A helical minibinder against a Sterolibacterium phosphate-binding protein

The target was the substrate-binding protein of a phosphate ABC transporter from Sterolibacterium, or possibly one domain of it. The site was a largely helical surface bordered by loops and a strand.

Target sequence: MKKLVSAISLCLALSLCHASAWSATDLVIIVNPASGVERISRDEVTAIFMGRTKKLPSGITALPIDQVASNRDKARFYAELINKELSEINSYWARLIFSGQASPPRQADTVAEVIEIVSSNKGAIGYVPRSAATKQVRVALDLSQ

Starting binder sequence: DDRRLDRIFRAFLRWFLREEGRDGRDAARAFYREYRRQRRRGRSPDEIFRRLYRLYLRLQRRR

In silico complex, binder last:
């Protein structure tokens, strides 16, 4: 009985340690609770943040909120979303701006500002660490999954 | 027209400075000088922005 309980406890501890390690640093996509969006796909997020689509899946006009380049979460976001380095993203936007085709996403200076903008604008969509997501916003996608 | 070109150029500089911060100020001055030079030469909008984009790519590679 003790040997079986010890083996089960070790397996549970390993599973919990794995889950805890990745969940605390995961980037999540957040939307306004009144946006009509409960879940969003990677492809939909990509289309919005790269300026290819102007609307959320609910039909509300999208307001993508990017982070400042000094926040490591920005480079993480584009690497995890579309496997691109930030320099590739910046070259893309430089080209689109110069051609007059699109404007880059609005930038927030801090994670707290991302939360504030998303909680107060029905069409806003942003990304933050899971630990920063409050009940003021809705998590619509976990990029680790 | 001249107003549209200025809007596009200002939108680029605004975006560039937000991405680069203080480290981008010398480059921003270089973009401004190049823009004004090509405007004085009467180059077309496409030629001006193509030259600015090549300058941007050159500066990006030096990092």
């Amino acid at each position: 009985m003790k040997k079986l309980v010890s083996a089960i406890s070790l397996c549970l501890a390993l599973s919990l340690c794995h889950a805890s390690a990745w969940s605390a640093t995961d980037l999540v996509i957040i939307v306004n609770p009144a946006s009509g969006v409960e879940r969003i796909s990677r492809d939909e997020v990509t289309a919005i943040f790269m300026g290819r689509t102007k609307k959320l899946p609910s039909g509300i006009t999208a307001l993508p909120i990017d982070q400042v380049a000094s926040n490591r979460d920005k480079a993480r976001f584009y690497a995890e979303l579309i496997n691109k380095e930030l320099s590739e993203i910046n070259s893309y936007w430089a080209r689109l701006i110069f051609s007059g085709q699109a404007s880059p996403p609005r930038q927030a200076d801090t994670v707290a500002e991302v939360i504030e903008i998303v909680s107060s604008n029905k069409g806003a969509i942003g990304y933050v660490p899971r630990s920063a997501a409050t009940k003021q916003v809705r998590v619509a996608l976990d990029l680790s999954q | 027209d001249d107003r549209r070109l200025d809007r596009i150029f200002r939108a680029f500089l605004r975006w560039f400075l937000r991405e680069e911060g203080r480290d981008g100020r010398d480059a921003a001055r270089a973009f401004y000088r190049e823009y004004r030079r090509q405007r004085r030469r009467g180059r077309s909008p496409d030629e001006i922005f193509r030259r600015l984009y090549r300058l941007y790519l050159r500066l990006q590679r030096r990092r």

The binder, 63 residues long, faced the target with its first and third helices. These lay against the target's helical stretch from Ser87 to Phe98 and reached nearby Lys74, Pro104 and Gln107. Every residue named here with a number up to 63 is the binder's, and all higher numbers are the target's.

All structures and binding outcomes here are model predictions, not laboratory measurements. At each step, a script made mutations in the working design, the best so far, and the variant was compared with it.

The first step put valine in place of Phe12, a residue of the binder's first helix that packed against the target's Phe98. The variant underperformed in silico by a wide margin, and no reliable bound arrangement emerged. Valine is hydrophobic but short and branched, so it probably could not cover the target's ring as phenylalanine had.

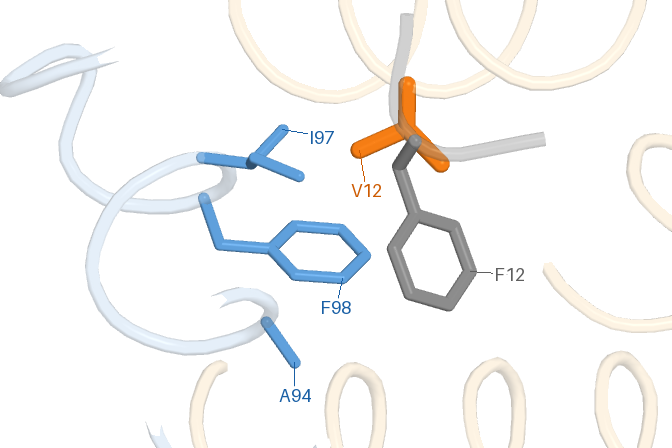
Valine in place of binder Phe12 near target Ala94, Ile97 and Phe98, with the old side chain gray, the new one orange and target residues blue. Only one of the repeated predictions is pictured each time, with dashes for its possible hydrogen bonds; the description keeps to bonds found in a majority of the models.

Next came alanine in place of the same Phe12, Phe98's aromatic partner. It underperformed severely in silico, and the model could not place the binder with confidence. Alanine suits a helix better than valine does, so missing bulk was a likelier shared cause than poor helix formation.

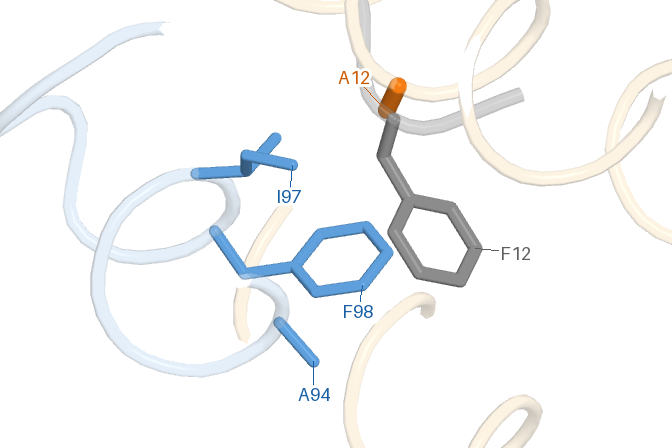
Alanine in place of binder Phe12, with target Ala94, Ile97 and Phe98.

The third step made two mutations in the third helix: tyrosine in place of Phe49, which packed on Phe98, and arginine in place of Leu57, which only grazed Ser91. The pair underperformed in silico. Both new residues kept those contacts, but the binder's Tyr53 lost its hydrogen bond to Ser91, and Gln60 lost its bonds to Ser87 and Ser91. The helix may have shifted, though neither mutation could be singled out.

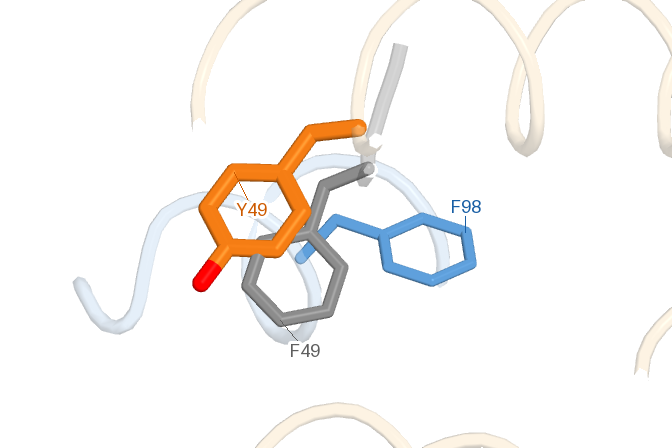
Tyrosine in place of binder Phe49, beside target Phe98.

Methionine was then tried in place of Gln60, which lay against the target's Ser87 near the end of the third helix and hydrogen-bonded to its backbone and to Ser91. This variant underperformed the working design in silico. Methionine, a poor hydrogen-bond partner, found no lasting contact, and the binder's Tyr56 stopped packing on Asn90. Either the lost bonds or the disturbed neighbor might have been responsible.

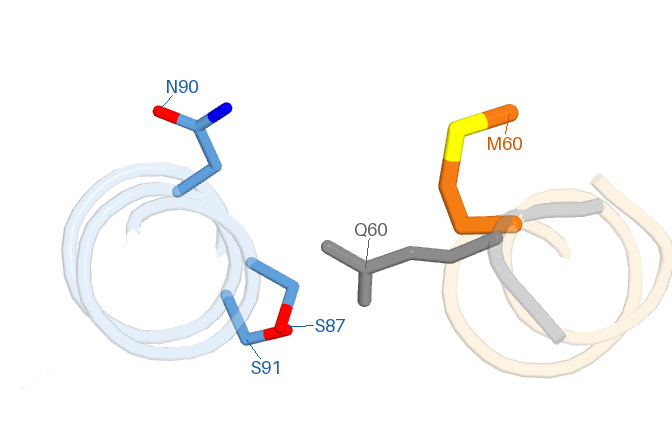
Methionine in place of binder Gln60, with target Ser87, Asn90 and Ser91.

The fifth step put alanine in place of Gln60, again removing the side chain that met Ser87 and Ser91. In silico it performed about level with the working design, which was retained. Alanine made no persistent contact either, so glutamine's hydrogen bonds appeared dispensable. Methionine's cost more likely came from its own long, nonpolar side chain, perhaps by unsettling Tyr56.

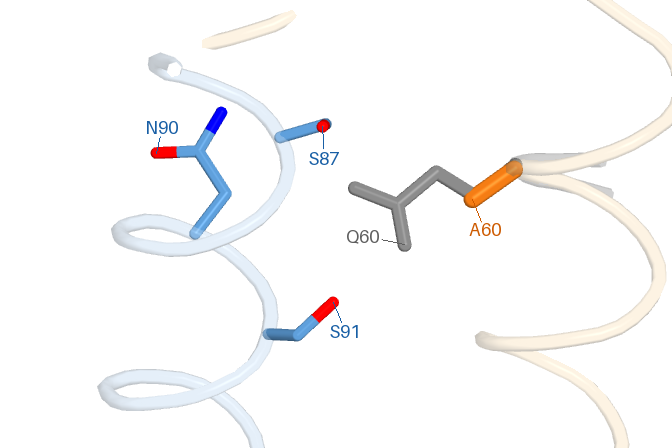
Alanine in place of binder Gln60, with target Ser87, Asn90 and Ser91.

The sixth step combined aspartate in place of Phe12 with isoleucine in place of Trp15. Phe12 rested on Phe98, while Trp15, one helical turn along, packed against Asn90, Trp93, Ala94, Ile97 and Pro104. The variant underperformed heavily in silico and had no dependable binding mode. A charge facing a nonpolar surface and the loss of a broad ring could each have sufficed.

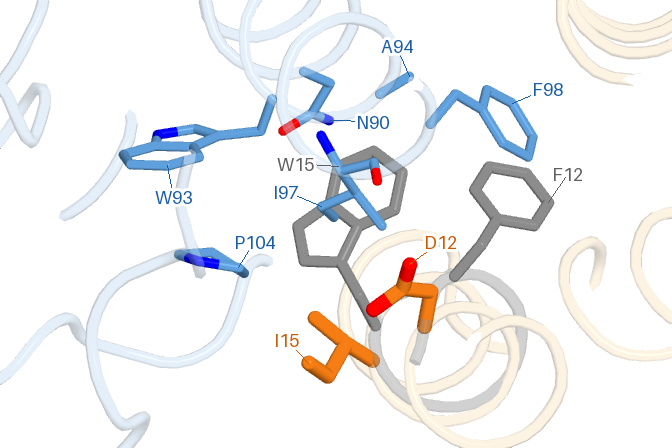
Aspartate in place of binder Phe12 and isoleucine in place of Trp15, overlaid on the earlier design's pose, with target Trp93, Ile97, Phe98 and Pro104.

Glutamine in place of Phe12 was next paired with tyrosine in place of Phe49, altering two rings that met Phe98. The result was a large underperformance in silico, with the binder's position left uncertain. The earlier single mutations made the loss of Phe12 a plausible explanation, but tyrosine's share remained unknown.

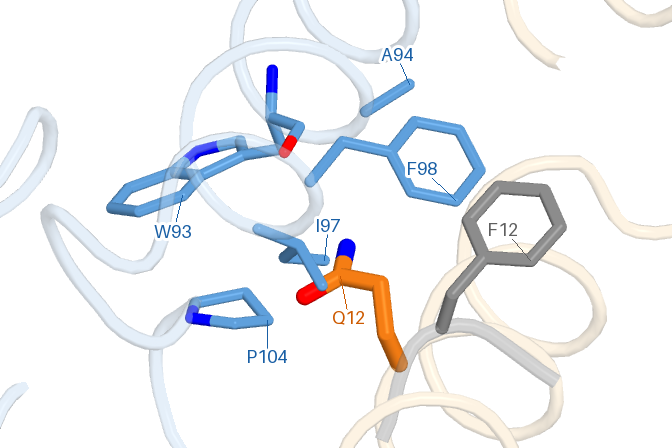
Glutamine in place of binder Phe12, overlaid on the earlier design's pose, with target Ala94, Ile97 and Phe98.

The eighth step put arginine in place of Glu19, a first-helix residue that formed a salt bridge with the target's Lys74 and a hydrogen bond with Gln107. Arginine greatly underperformed glutamate in silico, and no convincing complex was predicted. Reversing the charge presumably removed the attraction to Lys74 and added repulsion.

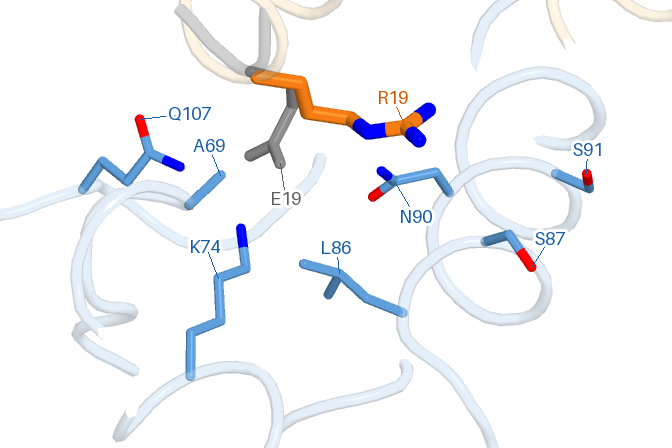
Arginine in place of binder Glu19, overlaid on the earlier design's pose, with target Lys74, Asn90 and Gln107.

The ninth step brought tyrosine in place of Phe12, against Phe98, and methionine in place of Glu19, the partner of Lys74 and Gln107. Together they underperformed by far in silico, yielding no trustworthy placement. Methionine cannot form a salt bridge, and tyrosine's hydroxyl may have fitted poorly among nonpolar groups. The two effects could not be separated.

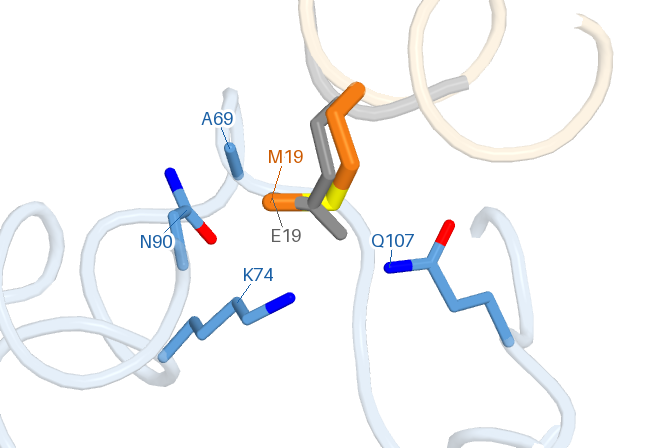
Methionine in place of binder Glu19, with target Ala69, Lys74, Asn90 and Gln107.

The tenth step put phenylalanine in place of Trp15, whose double ring lay among Asn90, Trp93, Ala94, Ile97 and Pro104. The variant outperformed in silico and became the working design. Phe15 kept all of those partners. The binder's Phe12 now also reached Ala94, Glu19 packed on Asn90, and Arg18 hydrogen-bonded to the backbone of Pro105. Gln60's hydrogen bonds and Arg18's salt bridge with Asp109 were lost. The smaller ring probably let the first helix settle more snugly while still covering the hydrophobic patch.

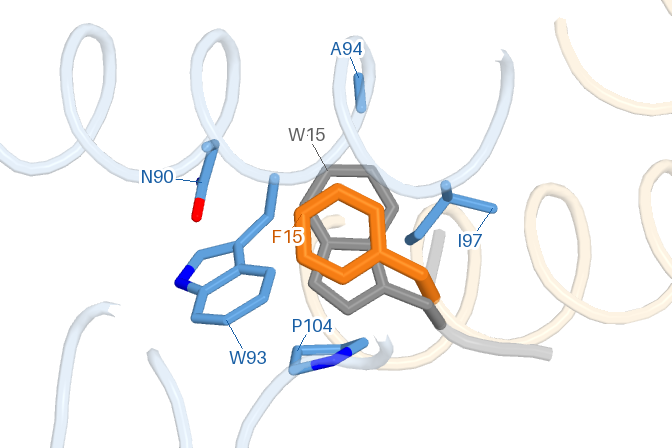
Phenylalanine in place of binder Trp15, with target Asn90, Trp93, Ala94, Ile97 and Pro104.

On this background, phenylalanine was tried in place of Glu19, which now touched Asn90 as well as Lys74 and Gln107. It underperformed sharply in silico, and the model settled on no clear complex. A neutral ring could supply neither the salt bridge nor the hydrogen bond, suggesting that bulk was no substitute for them.

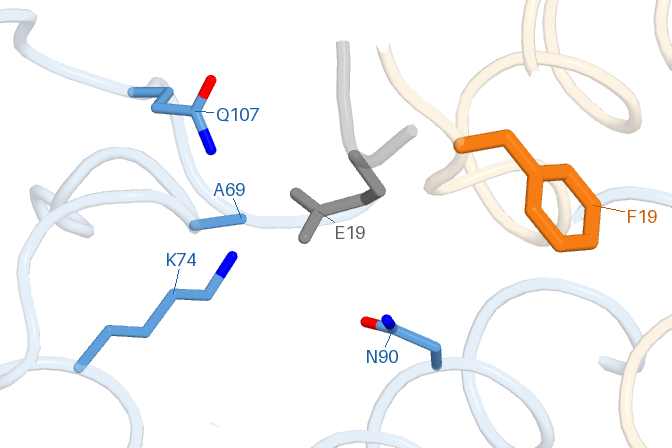
Phenylalanine in place of binder Glu19, overlaid on the earlier design's pose, with target Lys74, Asn90 and Gln107.

The twelfth step introduced lysine in place of Arg4, which had no regular contact with the target, and tyrosine in place of Phe15, in the patch around Trp93. The combination fell far behind, underperforming in silico. Lys4 stayed out of contact, while Tyr15 gained a hydrogen bond to Asn90 but no longer packed on Ala94. The hydroxyl may have displaced the ring, although a contribution from lysine could not be excluded.

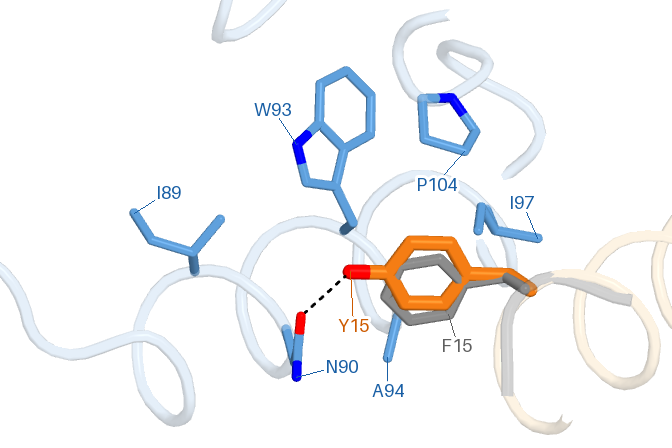
Tyrosine in place of binder Phe15, with target Asn90, Trp93, Ala94, Ile97 and Pro104.

Methionine in place of Phe49, the third-helix ring on Phe98, came next. Its underperformance in silico was large. Met49 still touched Phe98, but Phe12 lost contact with Ala94, and Tyr53 lost its hydrogen bond to the Ser91 backbone. That bond had also vanished in the third step, with tyrosine at this position. Phenylalanine's particular shape may have helped hold both helices in register.

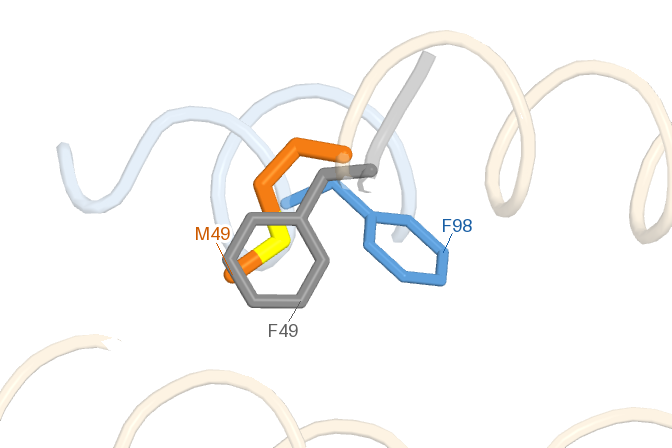
Methionine in place of binder Phe49, beside target Phe98.

The fourteenth step joined tyrosine in place of Phe15, beside Trp93, with phenylalanine in place of Tyr56. Tyr56 packed on Asn90, Ser91 and Ala94, and in the working design it hydrogen-bonded to the Asn90 backbone. The variant underperformed drastically in silico, without a credible bound structure. Tyr15 had now appeared in two poor variants, which cast suspicion on it, though it was never tested alone.

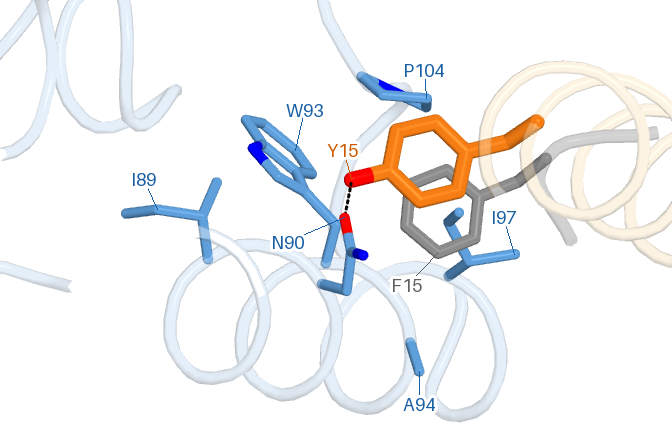
Tyrosine in place of binder Phe15, with target Ile89, Asn90, Trp93 and Pro104.

Aspartate in place of Glu19 then kept the charge but shortened the side chain that met Lys74, Asn90 and Gln107. It underperformed greatly in silico. Asp19 reached none of those partners and lay against Ala69 instead. The binder's Arg18 picked up Pro104, while Phe12 lost Ala94. Taken with the arginine and phenylalanine results, this suggested that the position needed both negative charge and glutamate's length.

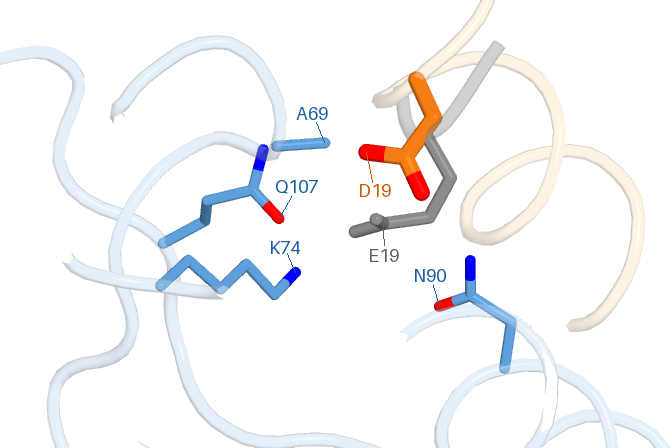
Aspartate in place of binder Glu19, with target Ala69, Lys74, Asn90 and Gln107.

The sixteenth step put tyrosine in place of Arg18, a first-helix residue that packed on Gln107 and hydrogen-bonded to the Pro105 backbone. The variant underperformed by a wide margin in silico, and its placement on the target was unresolved. A stiff ring probably could not reproduce arginine's flexible reach to the backbone oxygen.

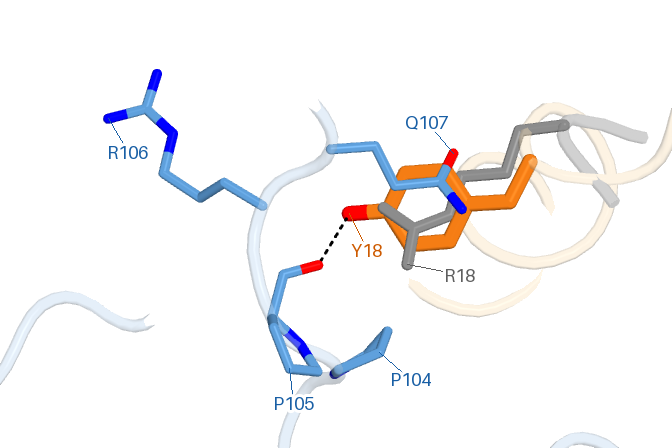
Tyrosine in place of binder Arg18, with target Pro104, Pro105, Arg106 and Gln107.

The seventeenth step placed asparagine in place of Leu5, in the first helix, and leucine in place of Gln38, in the second. Neither original residue made sustained contact with the target. The pair outperformed in silico and was carried forward. The new residues also stayed clear of the target, but the binder's Ile8 gained contact with Gly100, and Tyr56 lost its hydrogen bond to Asn90. These changes did not clearly explain the gain. An effect on the binder's own fold was possible, and neither mutation could be credited alone.

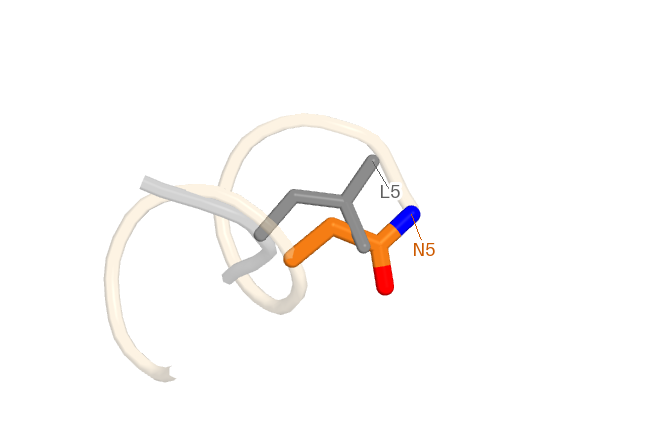
Asparagine in place of binder Leu5, with no target residue near enough to be drawn.

That variant, carrying Asn5, Phe15 and Leu38, was the best overall. It far outperformed the starting design in silico, and its interface was predicted with confidence.

Final binder sequence: DDRRNDRIFRAFLRFFLREEGRDGRDAARAFYREYRRLRRRGRSPDEIFRRLYRLYLRLQRRR

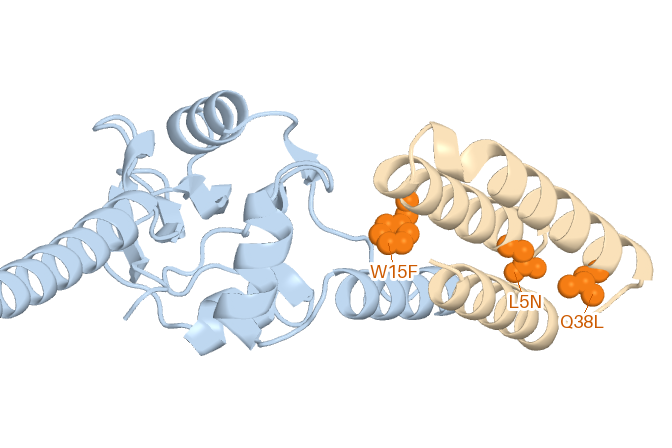
The whole final complex, with the target pale blue, the binder pale orange and side chains that differ from the start as orange spheres.

The predictions favored a binder that surrounded the target's Phe98 with hydrophobic side chains, supplied here by Ile8, Phe12, Phe49, Leu52 and Tyr53. Phenylalanine was preferred at position 12 over smaller residues, and at position 49 over methionine. At position 15, facing Trp93, Ile97 and Pro104, it was preferred to tryptophan. Tyr53 and Tyr56 covered the target helix around Ser91 and Ala94, although their individual importance was not established.

At the polar edge, the predictions favored glutamate at position 19, long enough to reach Lys74 and Gln107. They also favored arginine over tyrosine at position 18, bonding to Pro105 and Gln107 despite lying near the like-charged Lys74. Position 60 tolerated alanine but fared worse with methionine. The changes to avoid were shrinking Phe12, replacing the ring of Phe49, and shortening, neutralizing or reversing the charged side chain of Glu19. Tyrosine at positions 12, 15 and 49 also looked unfavorable, but that evidence came only from paired mutations.